# Fitting a minibinder to ribonuclease VapC

At the end of a helix in ribonuclease VapC, from unclassified Betaproteobacteria, sits a leucine that offers both a greasy side chain and a backbone open to hydrogen bonding. Our starting design, a 66-residue minibinder, lays its third helix across it.

The target: MRIFLDTNVLASALGTRGLCSELLEAILGSHELLTSDAVLLELERTLTDKFRLPRSTIHGYGALLRTAGQVTAPASTPITSIKDSADAEIVACAIAAKADVFVTGDKALLKLGSIRKLPVRSPRQLWRQFAGLEGTKELR

The starting binder: SEIEDFKKMAKKFGPGSPPFRKLFKKVLKDFEKALDSDDDGEEFEIKMNFYYNLLRLILTVAKRKA

Computed backbone of the complex, before any changes:
């Protein structure tokens, strides 16, 4: 699958030892991570400002994501159903890159269910889909 | 220990994985230094989680790219 992760999912994947860390490990091992420069810049700011992590370690994580994943081009098409301009830009990048899923913890985005045929899922919803694929169950 | 487990895994990097090996060794050194410190608290625990999870991700990417 081609999977686009929201900035906060990428931050939680390292800041906690939980679902997001297991999810990112599974994606990097067996799927395709999509990202953008906007996400990676926001991630660096989040990790620097809110978590006060060492710069060399933050830059190492960013470099790993660029190497292991695919950095997509900015999109020009506005997303009028998304009010937050930063979120609208990130989702537009995911749509333009033809992601199979956009993963976020943002309840406002999750309530939309999908945006221009791009499914919007929580980390738990995507993890359940991975578990269903192991059981050969088709996800609906 | 987690450090000894990661040191074992570092020996399994192939000769064709120098960038991942270099990053892994640096992060592992920083993790080991932090574990040896007297630091504690919530911010310290987040940093420790960050080192642990990043070490696992480097191994996963290196294995896939091998």
């Amino acid at each position: 699958m081609r999977i686009f992760l929201d900035t906060n999912v990428l931050a939680s994947a390292l800041g906690t030892r939980g679902l997001c860390s297991e999810l990112l490990e599974a994606i990097l091992g067996s799927h395709e991570l999509l990202t953008s420069d906007a996400v990676l810049l926001e991630l660096e700011r989040t990790l620097t400002d809110k978590f006060r992590l060492p710069r060399s370690t933050i830059h190492g994580y960013g470099a790993l994501l660029r190497t292991a994943g695919q950095v997509t081009a900015p999109a020009s098409t506005p997303i009028t159903s998304i009010k937050d301009s930063a979120d609208a830009e990130i989702v537009a990048c995911a749509i333009a890159a033809k992601a199979d899923v956009f993963v976020t913890g943002d309840k406002a985005l999750l309530k939309l269910g999908s945006i221009r045929k791009l499914p919007v899922r929580s980390p738990r919803q995507l993890w359940r889909q991975f578990a269903g694929l192991e059981g050969t169950k088709e996800l609906r | 220990s987690e450090i000894e487990d990661f040191k074992k895994m570092a020996k399994k990097f192939g000769p064709g994985s120098p960038p991942f090996r270099k990053l892994f060794k640096k992060v592992l050194k920083d993790f080991e230094k932090a574990l040896d410190s007297d630091d504690d608290g919530e911010e310290f625990e987040i940093k420790m989680n960050f080192y642990y999870n990043l070490l696992r991700l480097i191994l996963t990417v290196a294995k896939r790219k091998a």

That leucine is the target's L14. All structures and binding outcomes here are computed predictions, not measurements. Each variant changes binder residues in the current lead, the best design so far, and is judged against it.

## 1. Do E43I, I46M and N53R improve predicted binding?

No, they set it back. The binder's N53, midway along helix 3, hydrogen-bonds to the backbone of target A13, L14 and T16. Arginine trades those bonds for a salt bridge to target E22 and brings its positive charge near target R17, probably a poor exchange. E43I also removes a salt bridge to target R52.

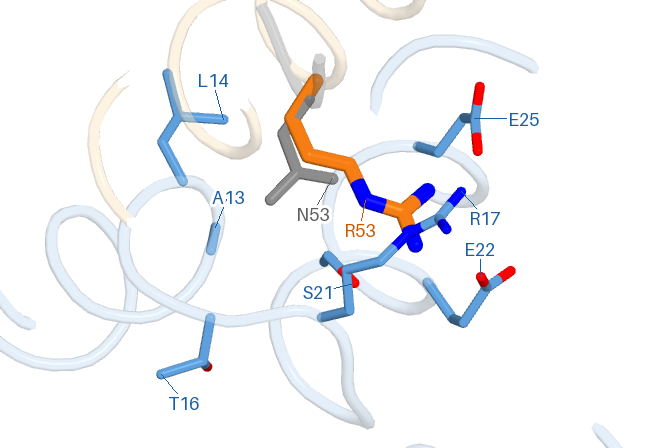
N53R near target L14, R17 and E22, with the old side chain gray, the new one orange and target residues blue. Here and below, any dashes link polar atoms that lie close in one sampled model; a bond that most other predictions lack is treated as absent in the text.

## 2. Up, down or flat: where do F20Q, F50Y and L54M take modelled binding?

Sharply down. On helix 2, F20Q gives up packing against target L64 and T67. On helix 3, F50Y loses target T57 and Y61, perhaps because its added hydroxyl fits poorly. L54M adds contact with target L14.

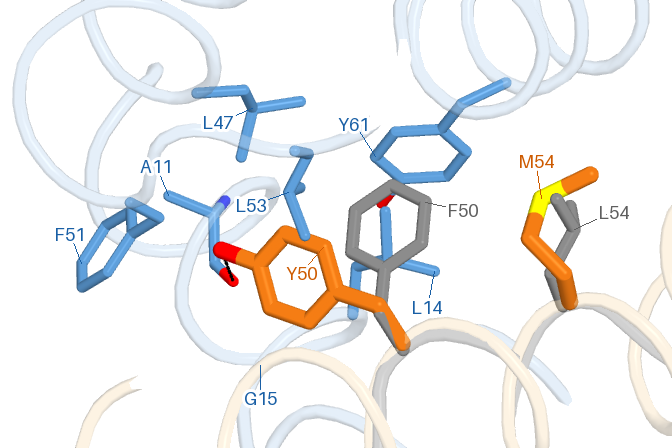
F50Y and L54M among target L14, L47, L53 and Y61.

## 3. Is predicted binding gained or reduced with E43Q, N53L and L57A?

Reduced. N53L leaves a side chain of similar size that cannot hydrogen-bond to the target backbone. The binder's L57, on helix 3, lies against target L14, L24, E25 and L28, a patch that alanine seems too short to fill. E43Q also drops the salt bridge to target R52.

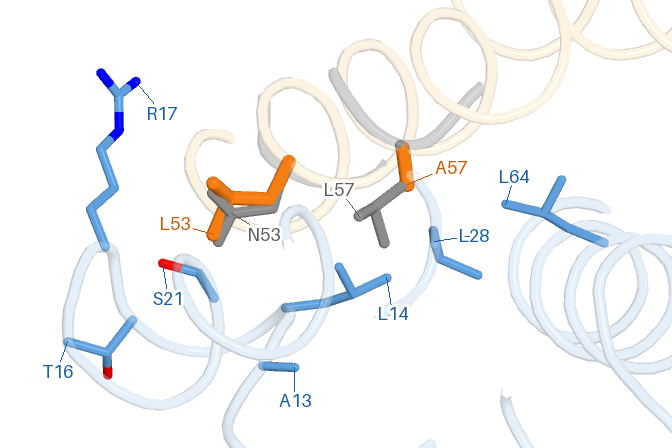
N53L and L57A with target A13, L14, T16 and L28.

## 4. Are K26Q, F50H and L57M a predicted improvement?

No, a regression. F50H puts a more polar ring in hydrophobic surroundings, losing target L47 and Y61 and a backbone hydrogen bond to target L14. L57M exchanges target L14 and E25 for A13 and Y61. Either could contribute.

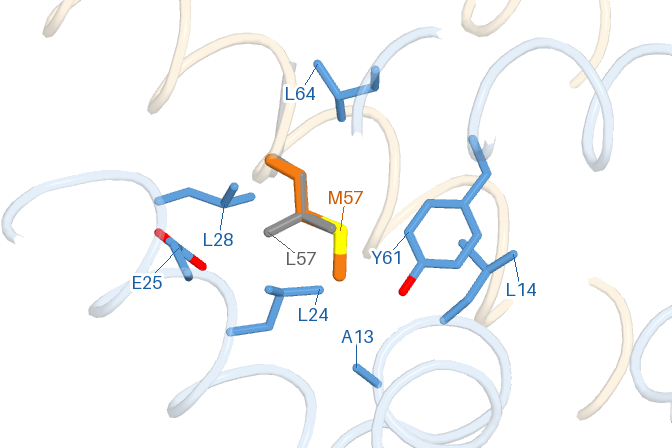
L57M beside target A13, L24, L28 and Y61.

## 5. Do K26S, N49D and L57Q send computed binding up, down or nowhere?

Down. On helix 3, N49D forms a salt bridge with target R17 but releases G15 and T16. L57Q hydrogen-bonds to the backbone of target A13, at the possible cost of placing a polar amide against target L24 and L28.

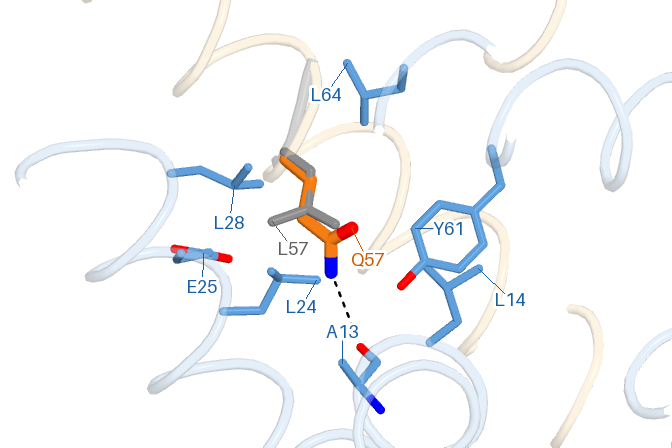
L57Q beside target A13, L24 and L28.

## 6. Should we expect a binding gain or loss from F50V, N53A and L54W?

A large loss. N53A erases the hydrogen bonds to the backbone around target L14, a plausible cause. F50V withdraws from target T57 and Y61, while the bulky tryptophan of L54W settles against both. Their separate effects are unknown.

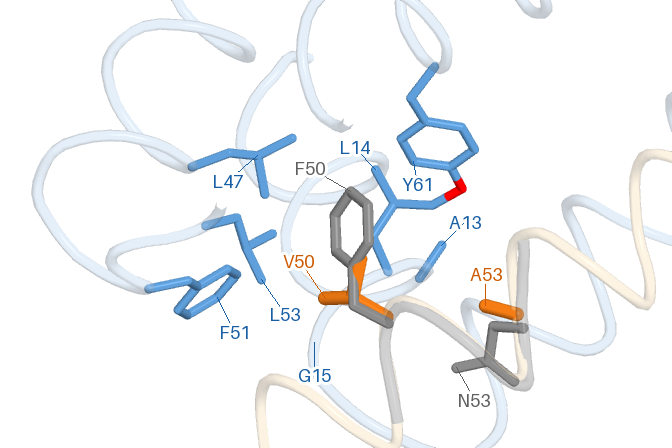
F50V and N53A near target A13, L14, L53 and Y61.

## 7. Do P19L, F20L and F50V improve modelled binding?

Yes, and this variant becomes the current lead. The contacts do not readily explain why. Binder V50 retains only target L14 and L53, binder L20 just grazes target L64, and binder L19 finds no lasting partner. Farther away, binder R64 gains a salt bridge to target E32. F50V also appeared in the previous variant, so the accompanying changes matter.

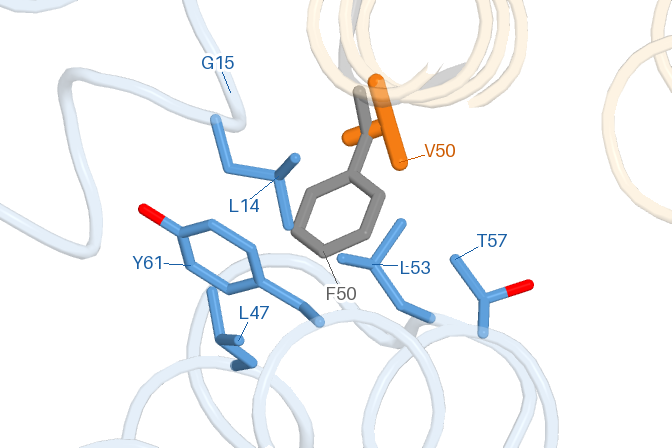
F50V with target L14, L53, T57 and Y61.

## 8. Is predicted binding up, down or flat with V27A, K33R and F44N?

Up, so these changes join the current lead. None of the positions, on helices 2 and 3, holds onto the target before or after. Yet binder L19 now meets target T67, binder L23 meets target L64, and binder K26 hydrogen-bonds to target S56. Helix 2 may be settling differently against the surface.

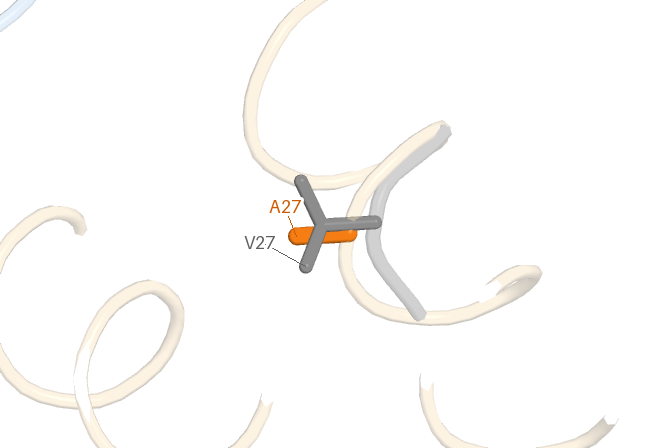
V27A, with no target residue close enough to draw.

## 9. Is computed binding gained or reduced with K26D, D30N and K47F?

Neither, and the current lead stays. K47F lays a helix 3 ring against target L53 and P54, while K26D loses the hydrogen bond to target S56. These may cancel, or both may matter little.

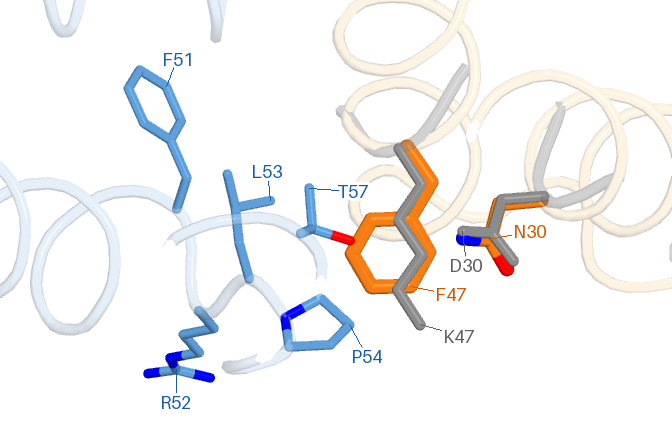
K47F and D30N near target L53, P54 and T57.

## 10. Would E43Q, K47F and T60V be expected to improve binding?

No, it is about the same, and they are not kept. E43Q adds hydrogen bonds to target R52 and the F51 backbone, and K47F again covers target L53 and P54, without evident benefit. T60V preserves packing with target E25 and L28, suggesting the threonine hydroxyl is dispensable.

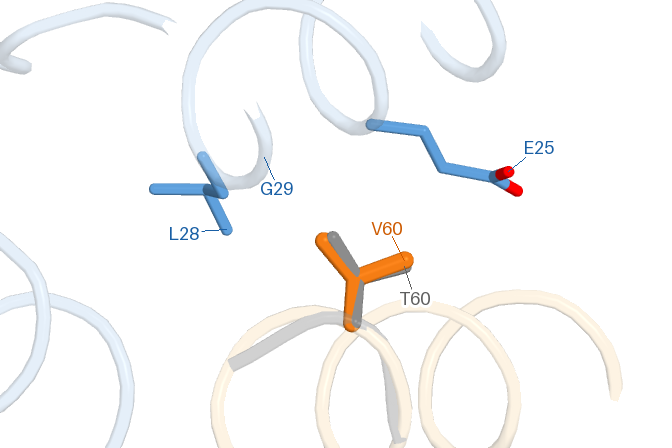
T60V beside target E25, L28 and G29.

## 11. Which way, if any, do L20I, L23M and N53R move predicted binding?

Down. N53R keeps a hydrogen bond to the backbone of target L14, loses those to A13 and T16, and again approaches the like-charged target R17. That makes it the likeliest culprit, although both helix 2 changes also shift contacts.

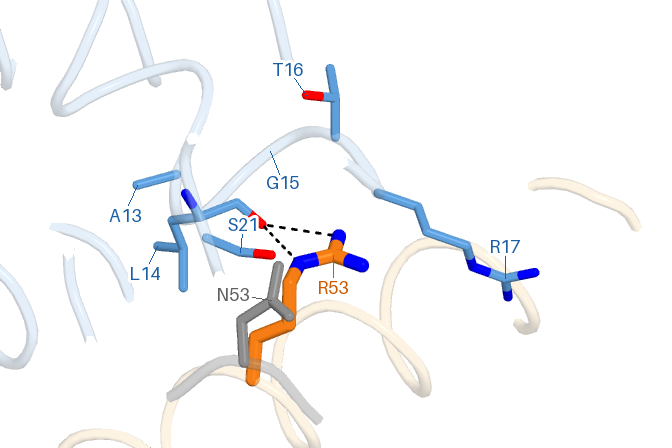
N53R near target A13, L14, T16 and R17.

## 12. Is modelled binding gained or reduced with L28V, I46L and L57M?

Reduced, though the contacts offer no clear reason. L57M leaves target E25 but reaches A13, Y61 and L64, and I46L adds target G15. L28V lies off the interface, where it could affect the binder's own packing.

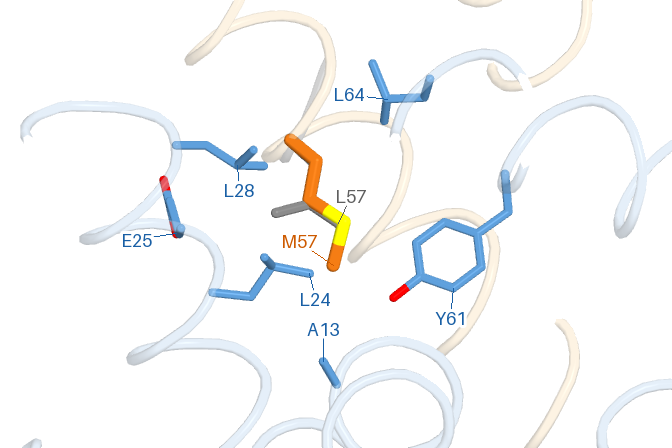
L57M among target A13, L24, L28, Y61 and L64.

## 13. Do E43K, Y51F and L57I improve computed binding?

No, they weaken it. Y51F removes the helix 3 hydroxyl and the hydrogen bond to target T57. L57I stays hydrophobic but changes shape, swapping target E25 for L64. E43K places a positive charge where target R52 might repel it.

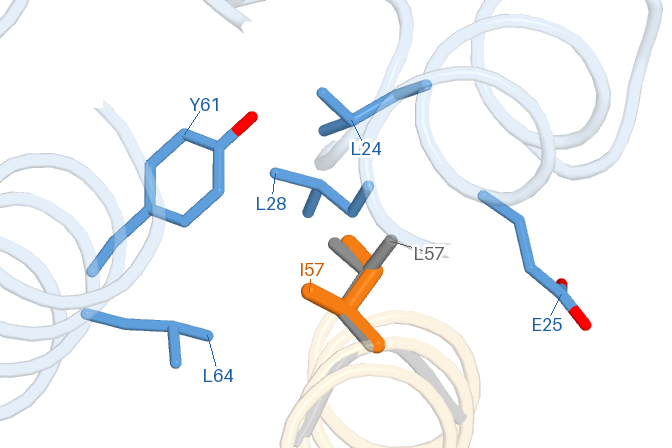
L57I beside target L24, E25, L28 and L64.

## 14. Up, down or flat: what is predicted for L23Y, L54Q and R56Q?

Far down. L54Q turns a central hydrophobic residue polar and loses target Y61, despite bonding to the backbone of target T57. R56Q removes the salt bridge to target E25. L23Y may displace helix 2, whose contacts with target T67 and S56 disappear.

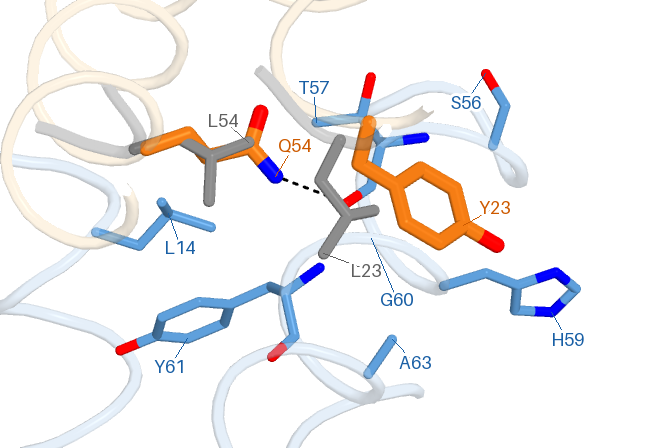
L23Y and L54Q with target L14, T57, G60 and Y61.

## 15. Is expected binding gained or reduced with I46V, I58T and R64I?

Greatly reduced. Near the end of helix 3, binder R64 hydrogen-bonds to the backbone of target L28 and H31 and pairs with target E32. Isoleucine's side chain can do neither. I58T also loosens the hydrophobic contact with target L64.

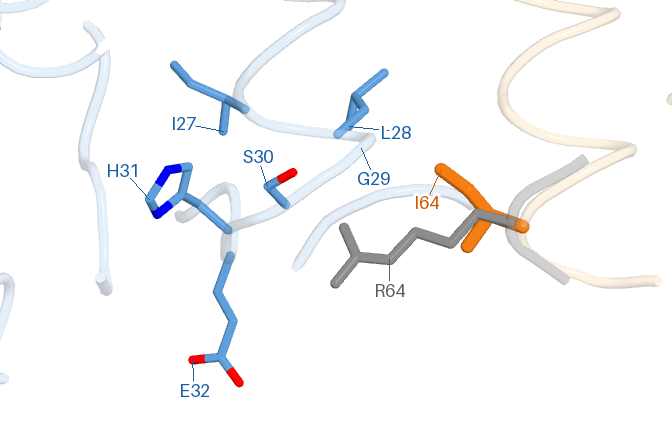
R64I near target L28, H31 and E32.

## 16. Are D30H, Y52E and R64S a predicted improvement?

No, a step back. R64S keeps a bond to the backbone of target L28 but seems too short to reach H31 or E32. Y52E replaces packing against target R17 with a salt bridge, which does not rescue the variant.

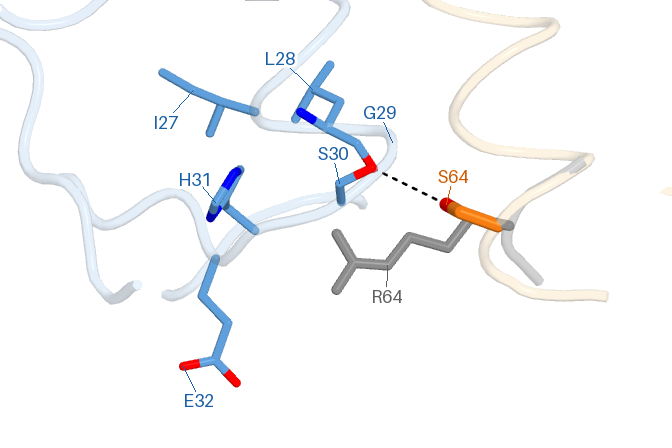
R64S near target L28, H31 and E32.

## 17. Does modelled binding rise, fall or hold with N49W, Y51H and R64H?

It falls steeply. R64H engages only target G29, giving up arginine's wider network, and Y51H loses the hydrogen bond to target T57. Both losses probably count. N49W still rests against target R17.

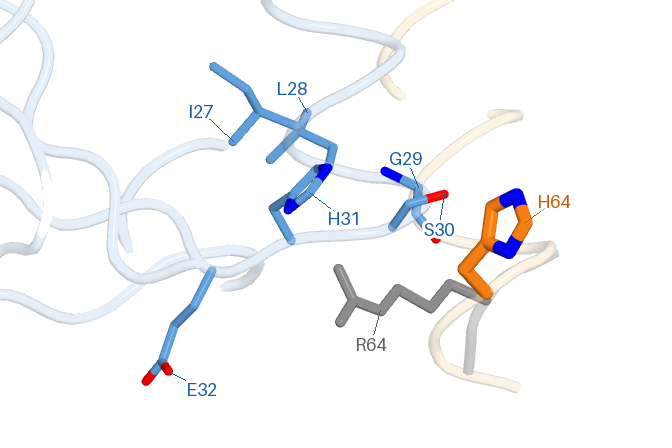
R64H beside target G29, H31 and E32.

## 18. Is predicted binding gained or reduced with L19I, K26Y and L57S?

Reduced. L57S hydrogen-bonds to target E25 but abandons L24 and L28, probably leaving that greasy patch poorly covered. On helix 2, K26Y loses the bond to target S56, and L19I only brushes target T67.

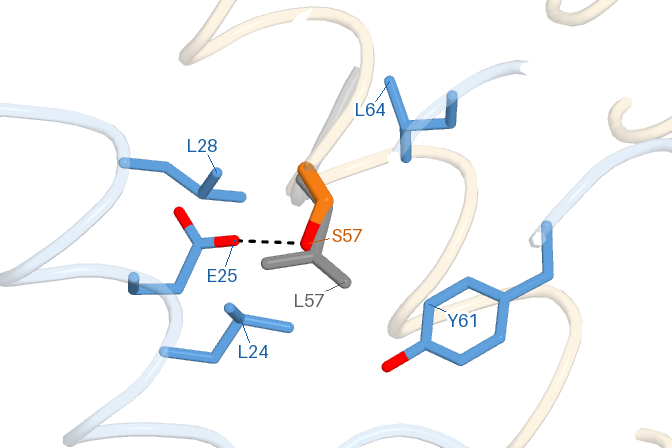
L57S beside target L24, E25 and L28.

## 19. Do G14S, N49D and L57Q improve computed binding?

No, it is neither better nor worse, so the current lead stands. N49D forms a salt bridge with target R17, and L57Q bonds to the backbone of target A13 while retaining L24 and L28. G14S sits in a loop off the interface. N49D and L57Q fared worse in variant 5, with a different third change and a lead whose N49 had more contacts to lose.

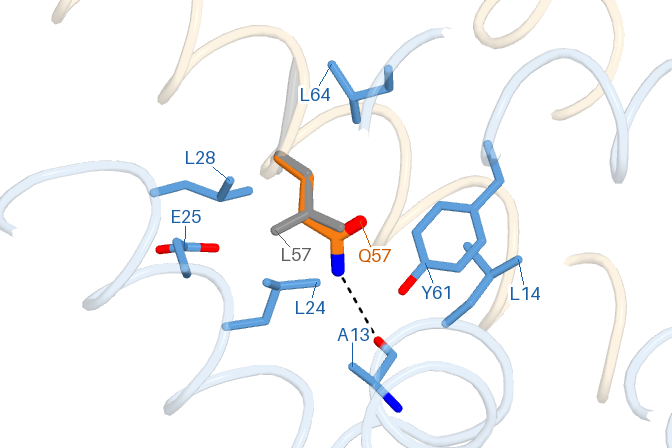
L57Q with target A13, L24 and L28.

## What this target wants

The best design is variant 8, carrying P19L, F20L, V27A, K33R, F44N and F50V, and its interface is predicted with confidence.

Its sequence: SEIEDFKKMAKKFGPGSPLLRKLFKKALKDFERALDSDDDGEENEIKMNVYYNLLRLILTVAKRKA

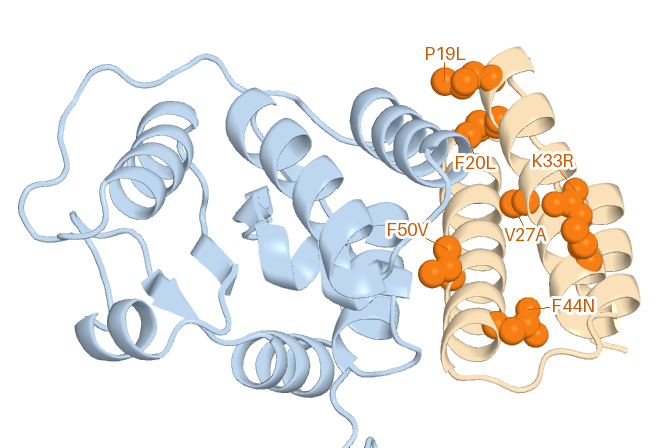
The final complex, with the target pale blue, the binder pale orange and side chains changed from the start as orange spheres.

The predictions favor a helix with two polar anchors: asparagine at binder position 53, bonding to the backbone around target L14, and arginine at 64, reaching target L28, H31 and E32. Every variant replacing either fares worse, though always alongside other changes.

Between and beside these anchors, they favor hydrophobic side chains at binder positions 50, 54, 57, 58 and 61, covering target L14, L24, L28, Y61 and L64. Valine can suffice at 50. Leucine is the safest choice at 57, where only glutamine breaks even, and only in one setting. Binder Y51 and R56 add polar links to target T57 and E25, and helix 2 lends support.

The predictions argue against arginine at binder position 53, tiny side chains at 57 and shorter ones at 64. They also warn against chasing contacts for their own sake, since an extra ring at 47 brings no evident gain while changes off the interface do.